# A minibinder against a bacterial acyl-CoA thioester hydrolase

The binder covers an exposed β-strand edge on a bacterial acyl-CoA thioester hydrolase, along with a neighbouring helix and nearby loops. Its own fourth strand pairs with that edge, and its second helix lies alongside. Nothing here comes from an experiment: all structures and effects on binding are computed.

Target: MSERTRPGRADFRHFLEIPTRWGDNDAYAHVNNVVYYSFFDTVVSRFLLASGAIDLRTSTVIGVVVETGCRYLAPISFPDLVTAGLRVSRVGNTSIRYEIGIFRNSEEEASAEGHFVHVYVDRETQTRPTPLPQALRDAVSPLLVAP

Starting binder: GRETFDSLFAELSAEAAAEGARIRKFTLDGRRYILVVRRGRNRYIADFYSYDEEAPEPYSLRLFIPEADFDFGFSDNSPAYRLARKRLRRAHRS

Co-folded model of the target and the binder:
């Protein structure tokens, strides 16, 4: 069985603190796995909006999620503070793959590691993949890491 | 162990019934999975939950599948099922 190293904070390029909520816990007082997908979407979306690469009102090419996934390495519970660390592992012609580390409180090793794939599409139809706008490529370039 | 997989399946089954979602179990490469499929806007949402007592970490995957690519049984020959198998195998490379 291969050894698997948990990601550390140093492996990521951008960070967002996300408070957990009482309603995030499942019946066993742990954050529900579906809530982790919302953490990934949140750090990605807020990064893109803050960079100006995407504007909810005016952008004609928008990202739609086509895939997201998560490995659950250690539990997190309300009222833990989540820090979502963001990096980009691949920039394609029409898609971007983000990788996210989820850090509990002050811990240096990730409690979860996830991925989140956007495909960029025409806003009107939301169906056909469209080449990434240059502003978007420029915005994510600092997050790109070697595989 | 087995009770944890069965309890997760029971919980997800109750949720699926309440939402009108479809649920099934399957095994791929010796790992047990639960698949829940929901209808979204112009696409299906397929949630895979890995529970394998031999694996070190639980894993989940969500795929958004265009209506045109989806078949209701996730048959072995469907493009959606082939994609899912490829993604699940990639997640558990050893």

Replacements are always in the binder, and each step is made on, and compared with, the current lead, initially the starting design.

## The paired strand and its flanks

Step 1 is R43->Y + R62->P. R43 hydrogen-bonds to the backbone of target V65, while R62 rests against target Y37 and pairs its backbone with target T68. The thing to know about this pair is that it greatly weakens the predicted interaction. No reliable bound arrangement emerges. Proline lacks a backbone NH and probably disrupts strand pairing, though the tyrosine may contribute.

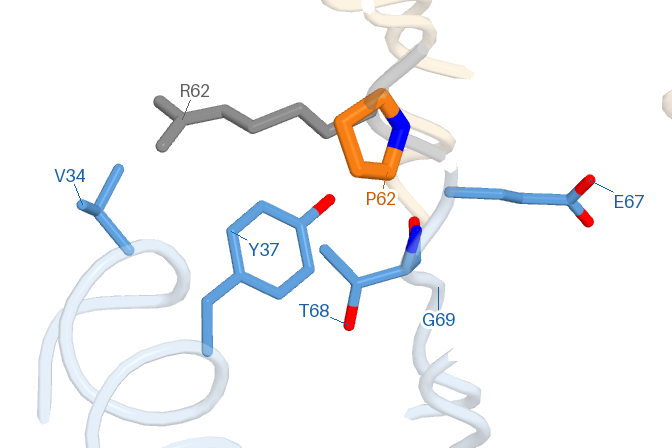
R62->P, overlaid on the earlier pose near target Y37 and T68, with the old side chain gray, the new one orange and target residues blue. Throughout, dashed lines are the polar contacts of just the one model drawn; the description keeps to bonds found in a majority of the models.

Step 2 is Y49->L + P58->R. Y49 leans on target N33, and P58 touches target Y72 and shares a backbone hydrogen bond with it. The computed verdict is neutral for binding, so the lead stays. L49 only grazes N33 and binder E57 leaves target L73, but R58 keeps both Y72 contacts. A bond made through the backbone can plausibly survive a very different side chain.

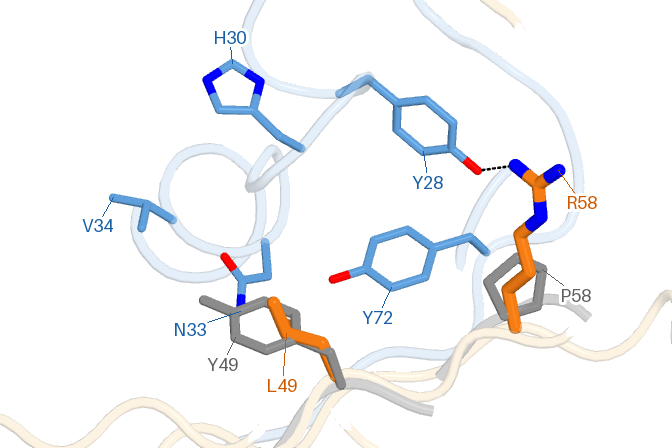
P58->R + Y49->L, with target N33 and Y72.

Step 3 is A91->M + R93->Y, in the second helix. A91 makes a backbone hydrogen bond to target R71, and R93 has no lasting target contact. The pair appears to improve predicted binding and becomes the current lead. M91 keeps the bond and reaches target G69 and C70, although binder P58 and Y59 lose some packing. Methionine's flexible, nonpolar chain may fill the space over side-chain-free G69. Y93 stays off the target, but an indirect contribution remains possible.

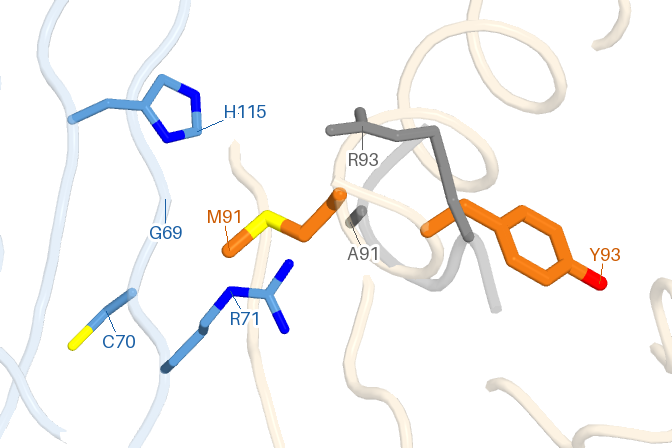
A91->M + R93->Y, with target G69, C70 and R71.

Step 4 is E57->D + Y59->L. E57 sits in a loop against target L73, and Y59 lies on target R71 from the fourth strand. These replacements sharply weaken the modelled interaction, leaving no dependable pose. Aspartate has less reach and leucine offers arginine no aromatic face, so either could be responsible.

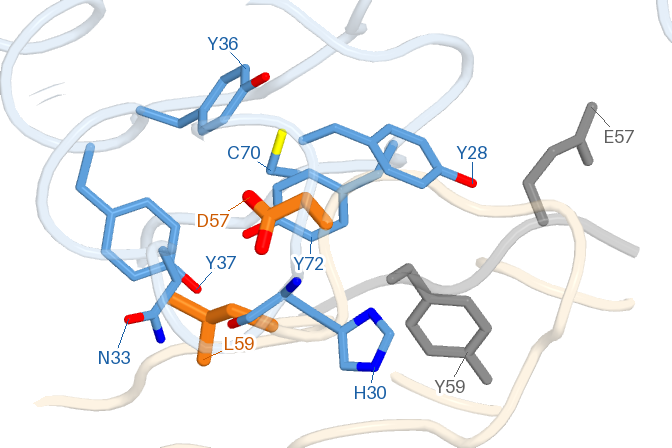
E57->D + Y59->L, overlaid on the earlier pose near target Y37, C70 and Y72.

Step 5 is L63->V + R87->G. Strand residue L63 and helix residue R87 both press against target E67, and R87 forms a salt bridge with it. The predicted verdict is strongly destabilizing for binding. The binder shifts: V63 merely brushes target V66, G87 makes no lasting contact, and binder L61 and M91 lose their links to target Y37 and G69. The likely cost is losing both cover and countercharge for E67, and glycine may also loosen the helix.

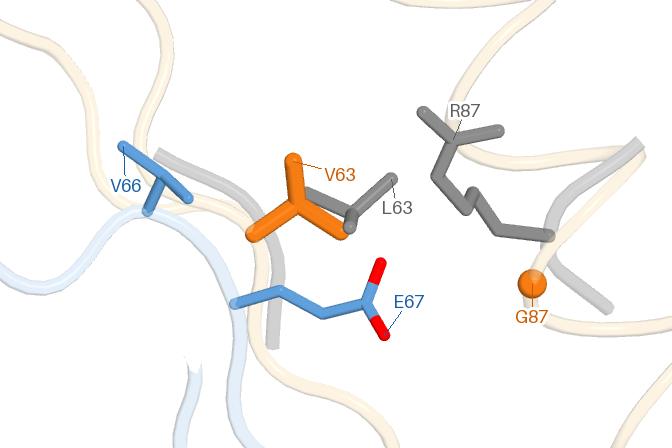
L63->V + R87->G, with target V66 and E67.

Step 6 is S60->Q + M91->A. S60 hydrogen-bonds to target Y37 and Y72 and pairs with the backbone of target C70, while M91 covers target G69 and C70. The combination appears to impair computed binding severely. Q60 still bonds to Y72 and C70, but now presses on Y37 and bonds to it through the backbone, while binder L61 loses its bond there. A91 retains only the bond to target R71. Glutamine may crowd a serine-sized site, though the lost methionine packing could also matter.

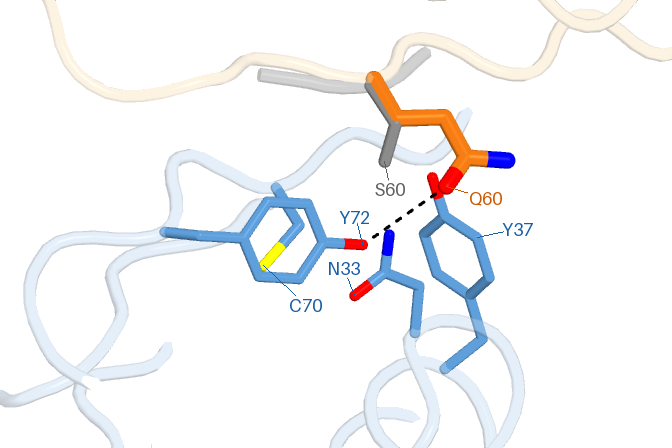
S60->Q, with target Y37, C70 and Y72.

## The helices and the rim

Step 7 is E11->G + R90->Q. E11, in the first helix, skims target V31, and R90 sits near the like-charged target R97. The predicted interaction is essentially unchanged, and the lead stands. G11 has no persistent contact, and Q90 lightly touches target R71. Removing the charge pairing brings no evident gain, so the repulsion may be mild, or the glycine may offset its relief.

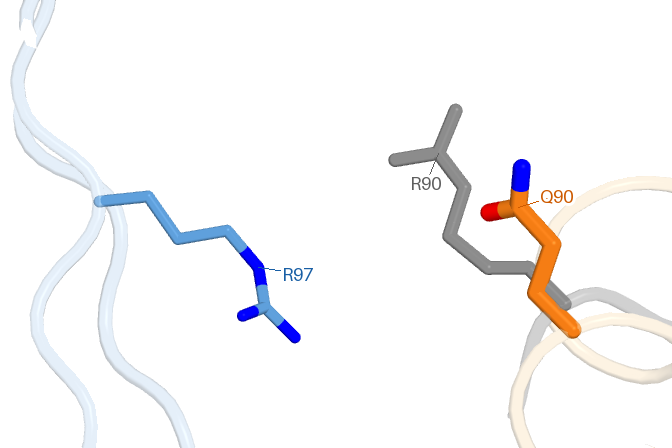
R90->Q, with target R97.

Step 8 is E11->W + D47->N. E11 again starts with only a faint contact to target V31, and D47, on the third strand, has faint ones to target N33 and Y37. The modelled verdict is destabilizing for binding. W11 finds no stable partner, and N47 touches the same residues just as lightly. The contacts do not explain the decline.

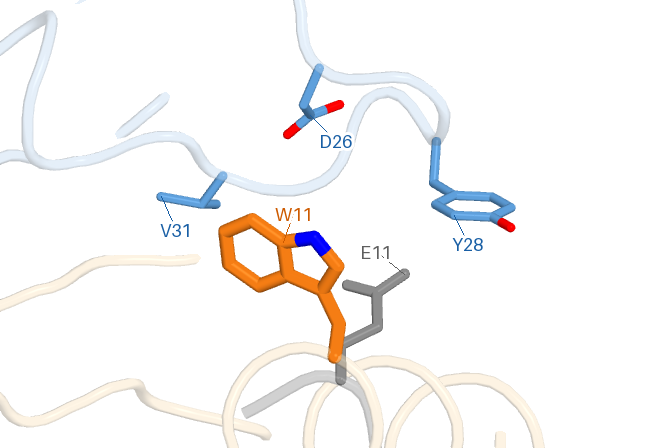
E11->W, with target D26, Y28 and V31.

## The fourth strand and its supports

Step 9 is P58->L + S60->A. P58 pairs with the backbone of target Y72, and S60 hydrogen-bonds to target Y37 and Y72. The pair appears to impair predicted binding. L58 keeps its backbone bond and adds packing against Y72. A60 still pairs with target C70 but loses both tyrosine bonds, and binder L61 and M91 also lose hydrogen bonds. Since position 58 tolerated arginine, the missing serine hydroxyl is the likelier cause.

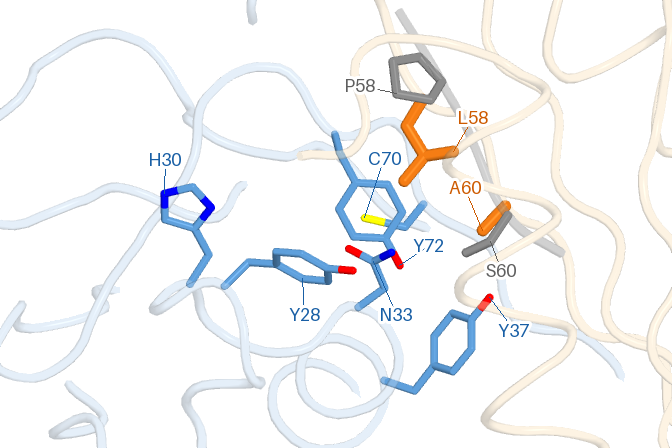
S60->A + P58->L, with target Y37, C70 and Y72.

Step 10 is R43->M + M91->L. R43 bonds to the backbone of target V65, and M91 lies over target G69 and C70. Together these replacements leave the computed interaction about where it was, and neither is kept. M43 loses contact, while L91 keeps the backbone bond to target R71 and now rests against that residue. This suggests that the R43 bond is dispensable and that another sizeable nonpolar residue can serve at 91.

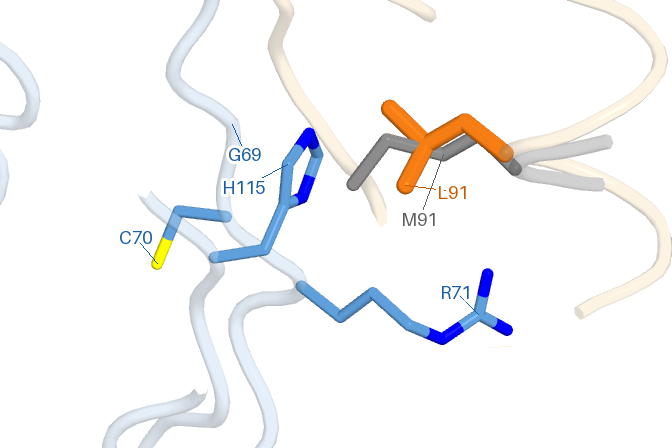
M91->L, with target G69, C70 and R71.

Step 11 is L63->T + H92->D. L63 covers target E67, and H92 grazes target R4 and R71. The verdict is a large predicted loss of binding. T63 just reaches target V66, and D92 just reaches R71. Binder E57 gains a salt bridge to R4, but binder F64 loses its backbone pairing with V66, and M91 leaves target G69. Both short, β-branched replacements at 63 give up E67, which hints that leucine's reach matters, although neither is tested alone.

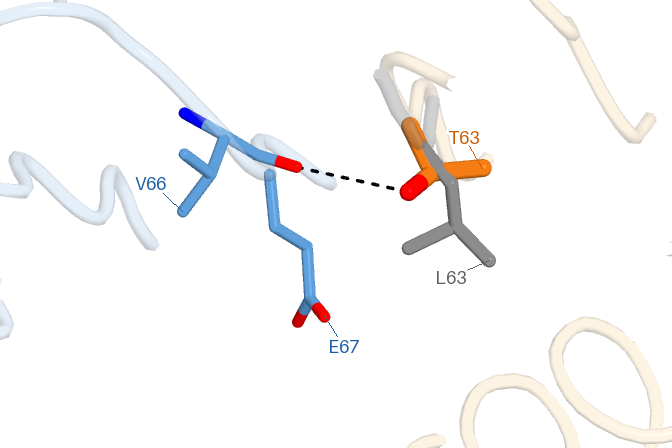
L63->T, with target V66 and E67.

Step 12 is F64->P + M91->A. F64 lies against target V65 and V66 and pairs with the V66 backbone, while M91 contacts target G69, C70 and R71. This appears to impair modelled binding heavily, and no trustworthy complex forms. Alanine at 91 allows a bound pose in earlier designs, so suspicion falls on proline, which removes both an aromatic ring and a backbone NH.

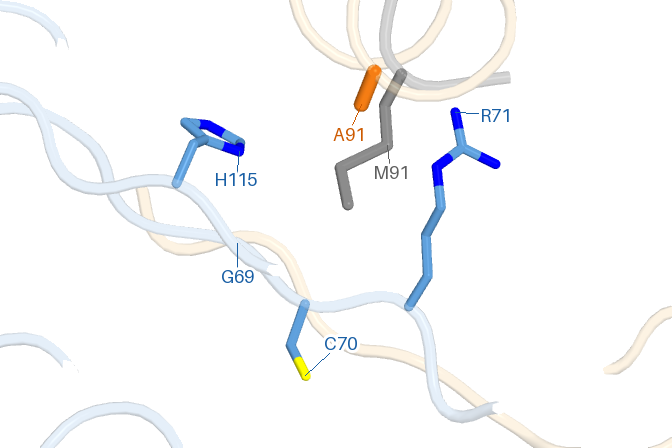
M91->A, overlaid on the earlier pose near target G69, C70 and R71.

## Around the target's helix and loops

Step 13 is L8->N + Y49->E. L8, in the first helix, rests on target V31, and Y49 both touches and hydrogen-bonds to target N33. The pair strengthens the predicted interaction and becomes the current lead. N8 brushes target Y28, and E49 keeps a hydrogen bond to N33 without the ring's packing. Binder E57 gains a salt bridge to target R4, while M91 leaves target G69. Polar side chains may suit this rim, but neither replacement is isolated, and the same salt bridge did not rescue step 11.

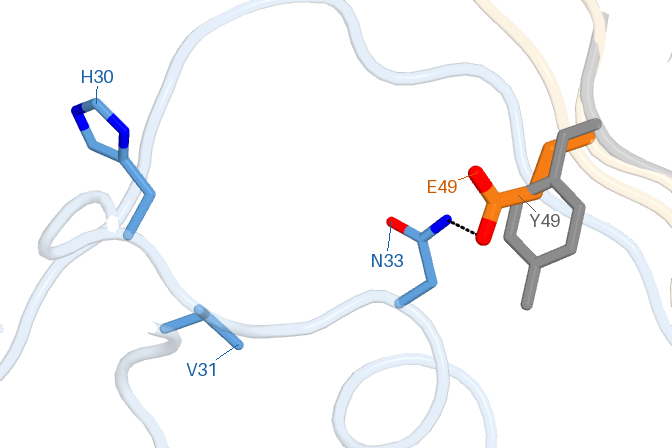
Y49->E, with target H30, V31 and N33.

Step 14 is E57->Y + R62->N. E57 bridges to target R4 and touches target L73, while R62 lies against target Y37 and T68. The computed verdict is strongly destabilizing for binding. Y57 keeps L73 but cannot form the salt bridge, and N62 keeps T68, including the backbone pairing, but loses Y37. Lost charge and lost reach probably matter, in unknown proportions.

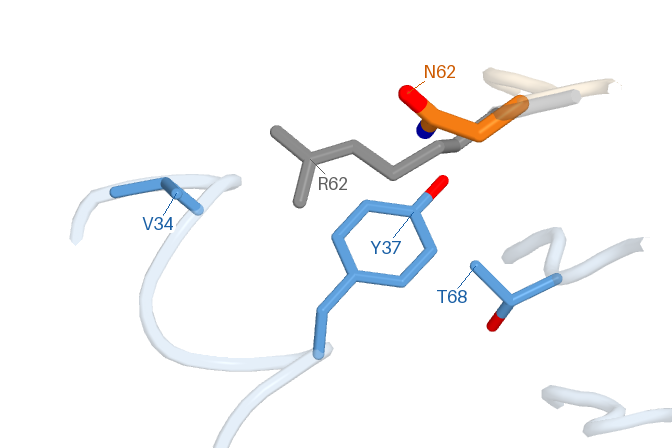
R62->N, with target V34, Y37 and T68.

Step 15 is R62->P + S94->R. R62 pairs with target T68 and touches target Y37, and the terminal S94 hydrogen-bonds to target R71 and, through the backbone, to target R4. The combination appears to impair predicted binding drastically, with no credible pose. Proline at 62 has now accompanied this result twice, pointing to broken strand pairing, though an added arginine near two target arginines could also hurt.

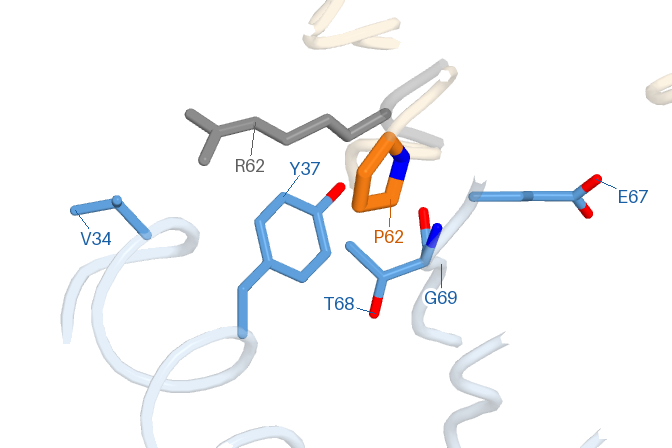
R62->P, overlaid on the earlier pose near target Y37 and T68.

## What the target asks of a binder

The best design is the lead from step 13, carrying L8->N + Y49->E + A91->M + R93->Y. Its predicted binding is far better than that of the starting design, and its interface is modelled with confidence.

Final binder: GRETFDSNFAELSAEAAAEGARIRKFTLDGRRYILVVRRGRNRYIADFESYDEEAPEPYSLRLFIPEADFDFGFSDNSPAYRLARKRLRRMHYS

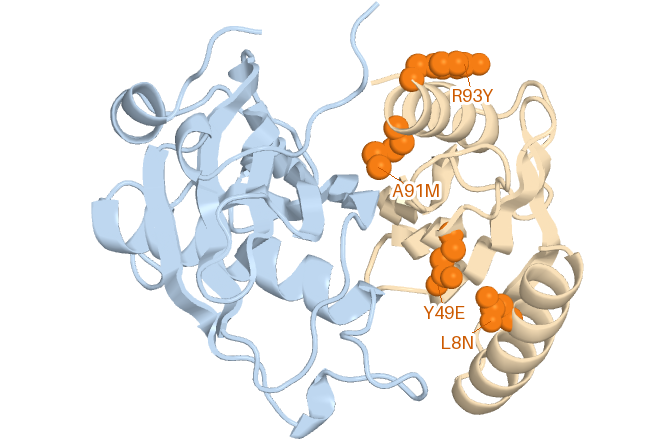
The whole final complex, with the target pale blue, the binder pale orange and side chains that differ from the start as orange spheres.

The predictions favor an unbroken ladder of backbone hydrogen bonds from binder positions 58, 60, 62 and 64 to target Y72, C70, T68 and V66. Along it, they favor a small hydroxyl at binder 60 between target Y37 and Y72, a long side chain at 62 reaching Y37, and aromatic rings at 59 and 64 against target R71 and V65/V66. Binder L63 and R87 supply cover and countercharge for target E67.

Around that core, the favored binder has a sizeable nonpolar residue at 91, glutamate at 57 facing target R4, a hydrogen-bonding partner for target N33 at 49, and a polar residue at 8. The side chains at 43, 58 and 90 seem more forgiving. Because all replacements come in pairs, these individual preferences are inferences. The predictions argue against proline at 62 or 64, shorter side chains at 62 or 63, enlarging serine 60 or removing its hydroxyl, and giving up the charges at 57 and 87.